# Substitutions in an antibody Fv against TnpV

The target is the TnpV protein from Bacillota.

Target sequence: MEGIAGIQYREMNGVQIPVLEGVMSEEKMLASLNRYGRIAAQEMKRTDQAQYEMMLLSGKLMERLMKIQTEAEEYHEKLAESLLKTWTREDRTDPYNTLEMTNLRIQADMEAQKQVMEEIIHPRIG

Starting Fv, with heavy and light chains each numbered sequentially: VH: QVQLVQSGAEVKKPGASVKVSCKAFGYTFTIYAIHWVRQAPGQGLEWVGWIRPRSGNTNYAQKFQGRVTMTRDTSISTAYMELSRLRSDDTAVYYCARDLPALDKLDIWGQGTMVTVSS VL: DIQMTQSPSSVSASVGDRVTIACRASESIGNKLNWYQQRPGKAPQLLIYAASTLRSGVPSRFSGSGSGTDFTLTINSLQPEDFATYYCQQHYTDNVTFGGGTKLEIK

A model of the two together, with the target as the first chain:
Amino acid sequence: MEGIAGIQYREMNGVQIPVLEGVMSEEKMLASLNRYGRIAAQEMKRTDQAQYEMMLLSGKLMERLMKIQTEAEEYHEKLAESLLKTWTREDRTDPYNTLEMTNLRIQADMEAQKQVMEEIIHPRIG
Amino acid sequence: QVQLVQSGAEVKKPGASVKVSCKAFGYTFTIYAIHWVRQAPGQGLEWVGWIRPRSGNTNYAQKFQGRVTMTRDTSISTAYMELSRLRSDDTAVYYCARDLPALDKLDIWGQGTMVTVSS
Amino acid sequence: DIQMTQSPSSVSASVGDRVTIACRASESIGNKLNWYQQRPGKAPQLLIYAASTLRSGVPSRFSGSGSGTDFTLTINSLQPEDFATYYCQQHYTDNVTFGGGTKLEIK
Repeated sequence: MEGIAGIQYREMNGVQIPVLEGVMSEEKMLASLNRYGRIAAQEMKRTDQAQYEMMLLSGKLMERLMKIQTEAEEYHEKLAESLLKTWTREDRTDPYNTLEMTNLRIQADMEAQKQVMEEIIHPRIG
Repeated sequence: QVQLVQSGAEVKKPGASVKVSCKAFGYTFTIYAIHWVRQAPGQGLEWVGWIRPRSGNTNYAQKFQGRVTMTRDTSISTAYMELSRLRSDDTAVYYCARDLPALDKLDIWGQGTMVTVSS
Repeated sequence: DIQMTQSPSSVSASVGDRVTIACRASESIGNKLNWYQQRPGKAPQLLIYAASTLRSGVPSRFSGSGSGTDFTLTINSLQPEDFATYYCQQHYTDNVTFGGGTKLEIK
């Protein structure tokens, strides 16, 4: 069904809902997001599915998720690098010892992700 | 759920030592530094020092150098501060607080431990 | 050590007032300045970090500004729960230092 030029409509539970042209499908959106964008999308959908669907159909969801994921990834990288630098210094780790450096990197990334969830993701969604 | 729980009040005589504990709950103990901060009655906050629990490395305020020892037991997520050769002006509430490297903030504080030094 | 000087040492104000508290560092600390609120008989609580960033859950009537050596905490439209002592604290060096505190009292 067609309405105003450039706006398409589709039926949803007996109600006509406008679909803006150029709005990305949920599948394409999720495929284009980084790890934190996908986590944020999951949390938003779980927390308030009706609002999630409305934002998806209006195109505002992708815009918001891009902002969240960029901030989250930058925070993660800064924190993980700082933790790794601090721990390498304290442990006096040889930077060429691949096993020790890999283990420290894994631990730093795990903790950085935990902090991203608490300080970036949950406050934005909740 | 994230919290620091300190040991109970202490009464000591001049010349004695006191050891205060700070047990961490709800987070990974080894990634946060633990700061110790004291407050004499009616006075402001005074930094005593910090310990990094992962390594055991410490840094003490000059005023306390030689009298304070900070340790930890990572198996029970607990930090300790011991202050020796106590005198009456060491009477204060002693707080622990956590600090994540690179974020440079003391975001969670213990409830405080009153240490009273009197004859 | 970096000396932190707060002013005023105390201020009397009424609910609804705007209050400004100053903090000066003896040398540049960039933006590594935190503000803490302490209610009587309670532990200090982080309010602002990195000079101007509010901790999650802190009301928007609180704001921080400044960089380098001169910093300001501003409380707009005071509420009854804001009557407390406020401390600035530098975290630029490994040797952390606090300001002397500012006691905010009901007029």

All structures and binding effects described here are computed predictions, not measurements.

## Heavy L103->Y

Q: Heavy L103, in CDR-H3, rests against target Y75. Is the L103->Y mutant predicted to out-bind the starting design?

A: Yes, it is. The tyrosine keeps the contact with target Y75 and also reaches K78, probably because its broad ring covers more of the helix surface. This mutant becomes the template, the best design so far, on which further substitutions are made.

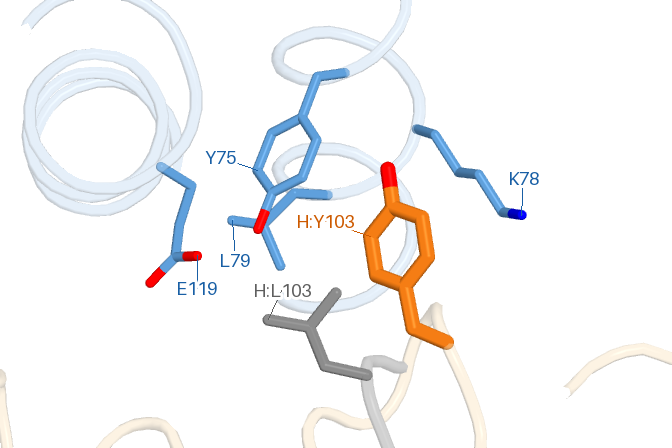
Heavy L103->Y, with the old side chain in gray, the new one in orange, and target Y75, K78, L79 and E119 in blue. Throughout, dashed lines are the polar contacts of just the one model drawn; the text follows the consensus of the predictions, so the two can differ.

## Heavy S55->T

Q: Heavy S55, in CDR-H2, lies against target E90 and hydrogen-bonds to it. After S55->T, does predicted binding go down?

A: Yes, sharply, and the template stays. The mutant cannot be placed reliably on the target, so its contacts are unknown. Threonine retains a hydroxyl, but its extra methyl may crowd the site or turn that hydroxyl away from the glutamate.

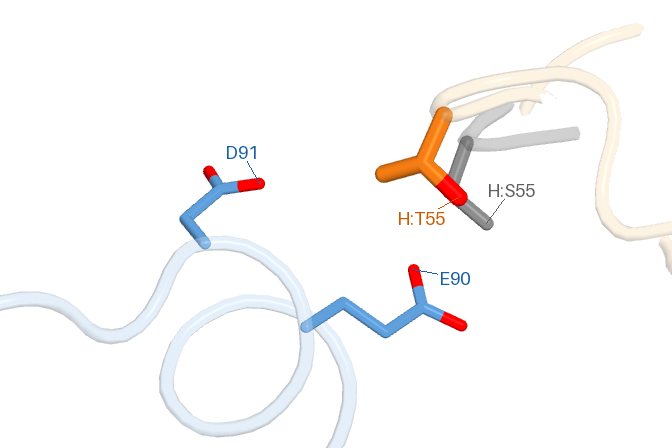
Heavy S55->T beside target E90 and D91.

## Heavy T28->K

Q: Heavy T28, in CDR-H1, only grazes target E111, K114 and Q115. What is the expected affinity change for T28->K?

A: A decrease, so threonine stays. The lysine leans on target E111, but heavy I31 loses contact with target L83, and light K32 ends up near the similarly charged target K78. The long side chain may nudge the Fv into a less favorable position.

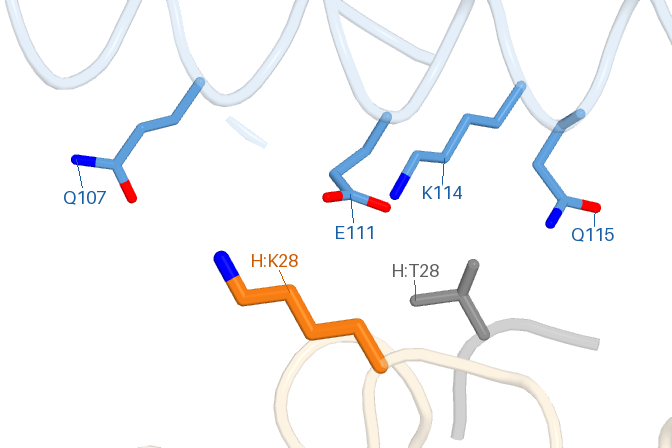
Heavy T28->K with target Q107, E111, K114 and Q115.

## Heavy R54->K

Q: Heavy R54, in CDR-H2, lies against target W87 and forms a salt bridge with D91. Would R54->K be worth keeping for binding purposes?

A: No, predicted binding declines steeply, and no dependable model of the complex emerges. Lysine preserves the positive charge, so charge alone seems insufficient. Arginine's longer reach and flat guanidinium group may be what let it engage a ring and a carboxylate together.

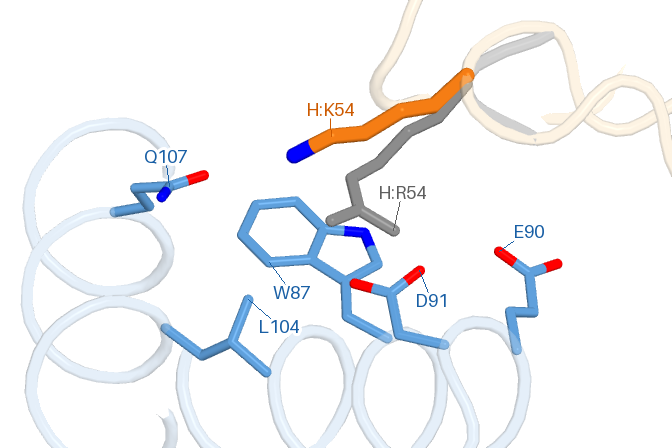
Heavy R54->K, overlaid on the template's pose, with target W87, E90 and D91.

## Heavy R52->Q

Q: Heavy R52, in CDR-H2, touches target T86 and forms a salt bridge with E90, while sitting near the positive target R89. Is modelled binding tighter or looser after R52->Q?

A: Looser, and the template is unchanged. Glutamine only brushes target E90. Losing the salt bridge and the packing apparently costs more than is gained by easing any repulsion from target R89.

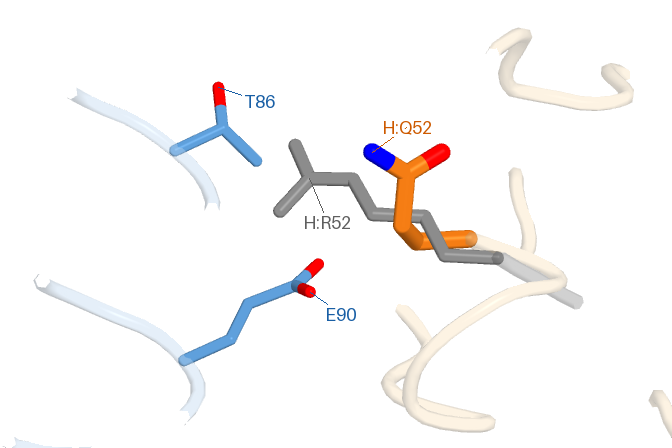
Heavy R52->Q near target T86 and E90.

## Heavy R54->H

Q: Histidine puts a small polar ring where heavy R54 meets target W87 and D91. Can the R54->H mutant out-bind the template?

A: No, it is predicted to fall far short and is set aside. Its placement on the target is uncertain. Histidine is shorter than arginine and mostly neutral, so it probably cannot sustain the salt bridge to target D91.

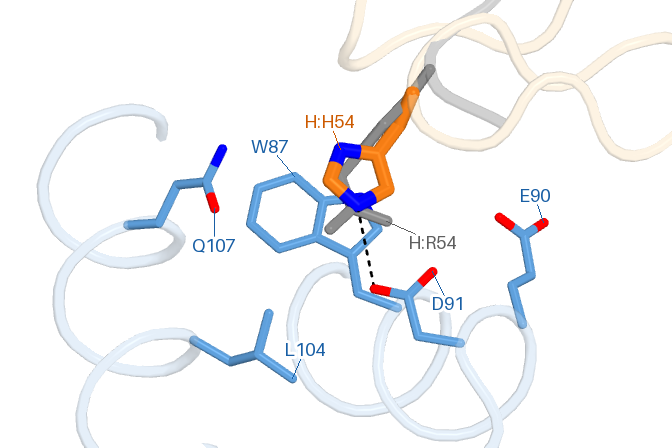
Heavy R54->H with target W87, E90, D91, L104 and Q107.

## Heavy R54->Y

Q: Tyrosine offers a larger ring and a hydroxyl to target W87 and D91, the partners of heavy R54. Does predicted binding drop after R54->Y?

A: Yes, it drops a long way, again without a trustworthy bound structure. Arginine stays. Since neither lysine's charge nor either ring replaces it, the site appears to favor its combination of charge, length and flatness.

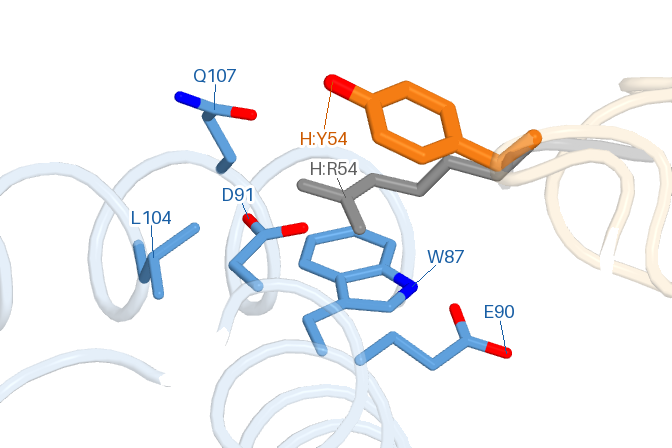
Heavy R54->Y, superimposed on the template's pose, near target W87, E90 and D91.

## Light D94->E

Q: Light D94, in CDR-L3, has no consistent contact with the target. What affinity change is expected from D94->E, which lengthens the side chain and keeps its charge?

A: An increase is predicted, and this mutant becomes the template. The glutamate makes no lasting target contact either, although heavy Y103 gains a hydrogen bond to the backbone of target Y75. An indirect effect on loop positioning is possible, but contacts at light 94 do not explain the gain.

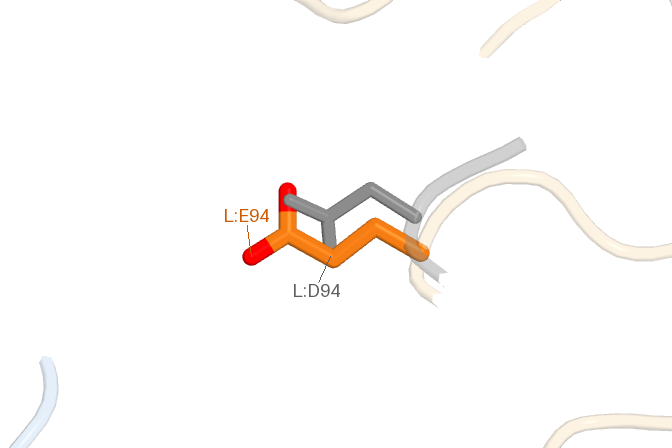
Light D94->E, with no target residue close enough to be drawn.

## Heavy I31->V

Q: Heavy I31, in CDR-H1, nestles against target L83, E111 and Q115. If I31->V were adopted, would it be worth keeping?

A: No, computed binding declines. Valine retains only the contact with target E111, and heavy Y103 loses its hydrogen bond to the target Y75 backbone. Isoleucine's extra carbon likely helps it span this patch.

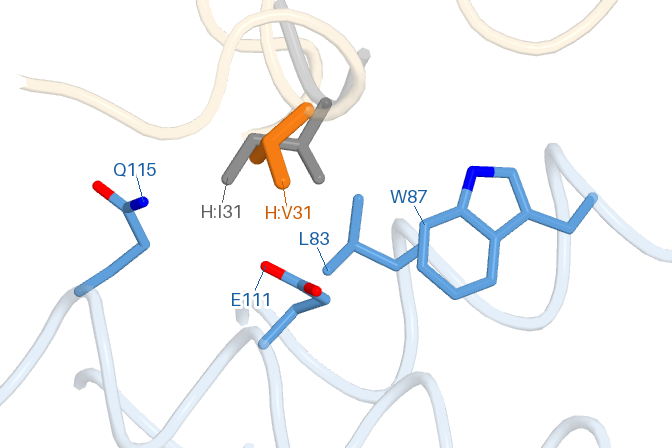
Heavy I31->V among target L83, W87, E111 and Q115.

## Heavy T28->N

Q: In the current template, heavy T28 hydrogen-bonds to target E111 and K114. Tighter or looser binding after T28->N?

A: Looser, by prediction, so threonine remains. Asparagine bonds to target E111 but not K114, and the bond from heavy Y103 to the target Y75 backbone disappears. An amide may fit among these polar neighbors less neatly than a compact hydroxyl.

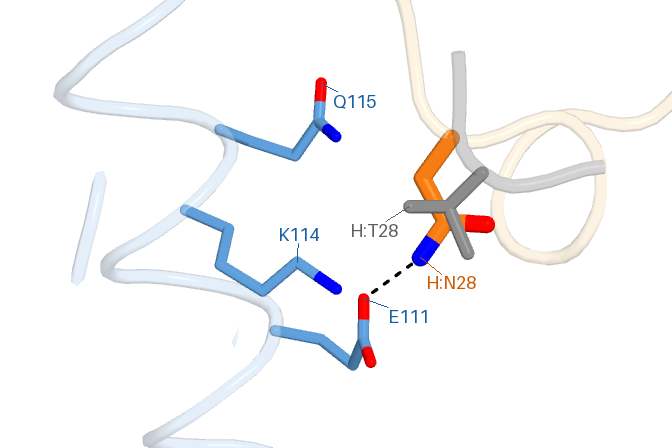
Heavy T28->N facing target E111, K114 and Q115.

## Heavy L100->N

Q: Heavy L100, in CDR-H3, makes a hydrophobic contact with target L79. Can the L100->N mutant out-bind the template?

A: Yes, by a large predicted margin, and it becomes the new template. Asparagine sits against target Y75 and hydrogen-bonds to it. Elsewhere, heavy Y32 switches its hydrogen bond from target Q115 to Y75, heavy T28 bonds to target Q115, and heavy framework residue V2 meets target E119. Heavy Y103 gives up its bond to the target Y75 backbone.

Asparagine is close to leucine in shape but can satisfy a polar partner. The resulting network around target Y75 plausibly outweighs the lost hydrophobic contact.

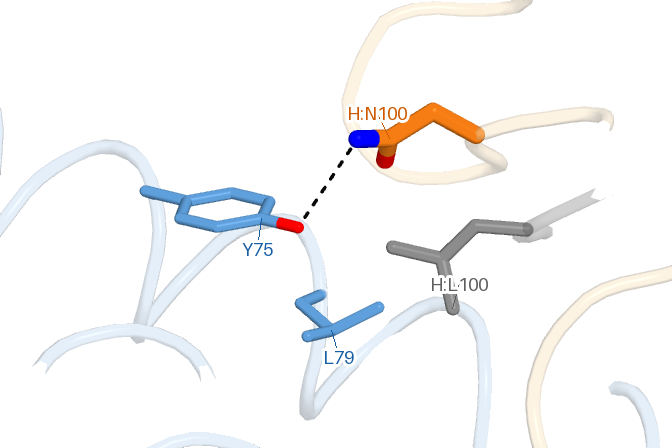
Heavy L100->N next to target Y75 and L79.

## Heavy R98->F

Q: Heavy R98, at the base of CDR-H3, forms a salt bridge with target E119. After R98->F, does modelled binding go down?

A: Yes, greatly, so arginine is kept. Phenylalanine finds no stable partner on the target. Heavy V2 also loses target E119, and heavy Y32 no longer presses against target L79 and Q115. This suggests that the salt bridge helps hold neighboring residues in place.

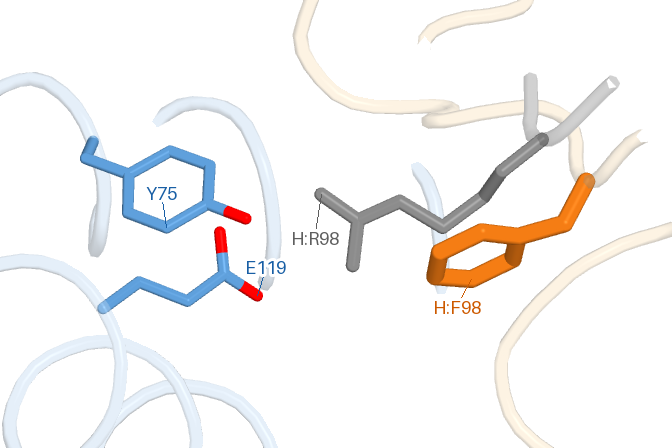
Heavy R98->F with target Y75 and E119.

## Heavy Y103->L

Q: Heavy Y103 now lies across target E74, Y75 and K78. What is the expected affinity change for Y103->L, which restores the starting residue in this altered setting?

A: A large decrease is predicted, so tyrosine stays. Leucine only skims target K78. Heavy Y32 loses target L79, while heavy R52 and N57 lose their salt bridge and hydrogen bond to target E90. New contacts from heavy T28 to target E111 and from heavy R54 to target E90 evidently do not compensate. The ring may steady the seating of the whole Fv.

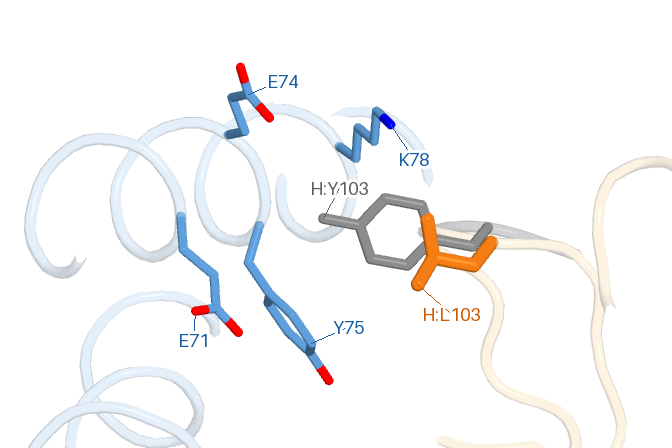
Heavy Y103->L alongside target E71, E74, Y75 and K78.

## Heavy T28->S

Q: Heavy T28 now hydrogen-bonds to target K114 and Q115. Would T28->S be worth adopting for binding purposes?

A: Not especially; predicted binding barely changes, and the template keeps threonine. Serine hydrogen-bonds to target E111 and Q115, and its backbone also bonds to Q115. Taken with the lysine and asparagine mutants, this suggests that a small hydroxyl side chain matters more than its exact partners.

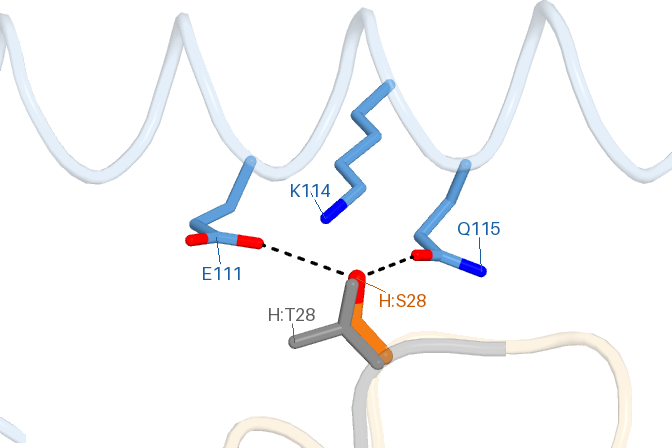
Heavy T28->S near target E111, K114 and Q115.

## The resulting design and what TnpV favors

The best design overall carries heavy L103->Y, light D94->E and heavy L100->N. It is predicted to bind far better than the start, and its interface is modelled with confidence.

Final sequence: VH: QVQLVQSGAEVKKPGASVKVSCKAFGYTFTIYAIHWVRQAPGQGLEWVGWIRPRSGNTNYAQKFQGRVTMTRDTSISTAYMELSRLRSDDTAVYYCARDNPAYDKLDIWGQGTMVTVSS VL: DIQMTQSPSSVSASVGDRVTIACRASESIGNKLNWYQQRPGKAPQLLIYAASTLRSGVPSRFSGSGSGTDFTLTINSLQPEDFATYYCQQHYTENVTFGGGTKLEIK

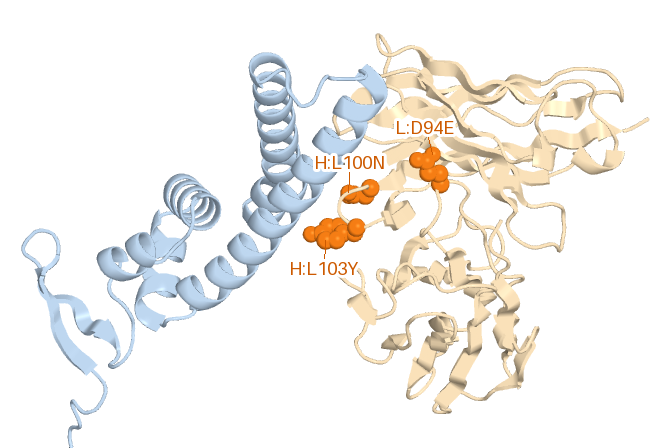
The whole final complex, with the target in pale blue, the binder in pale orange and side chains that differ from the start as orange spheres.

The predictions favor an interface carried by the heavy chain against the target's helices. In CDR-H3, they favor a small polar amide at heavy 100 to bond with target Y75, and a tyrosine at heavy 103 to cover target E74, Y75 and K78. Between these, heavy P101 and A102 add packing around target L79, though neither is varied here.

Opposite the target's acidic residues, the models favor arginine: heavy R52 for target E90, heavy R54 for target D91 and the nearby W87 ring, and heavy R98 for target E119. They also prefer serine at heavy 55, threonine or serine at heavy 28, and isoleucine at heavy 31, next to heavy Y32 with its contacts to target Y75, L79 and Q115. Glutamate is favored at light 94, for reasons that remain unclear.

The predictions argue against replacing those arginines, even with lysine at heavy 54, and against shrinking heavy 31 or 103, branching heavy 55, or lengthening heavy 28.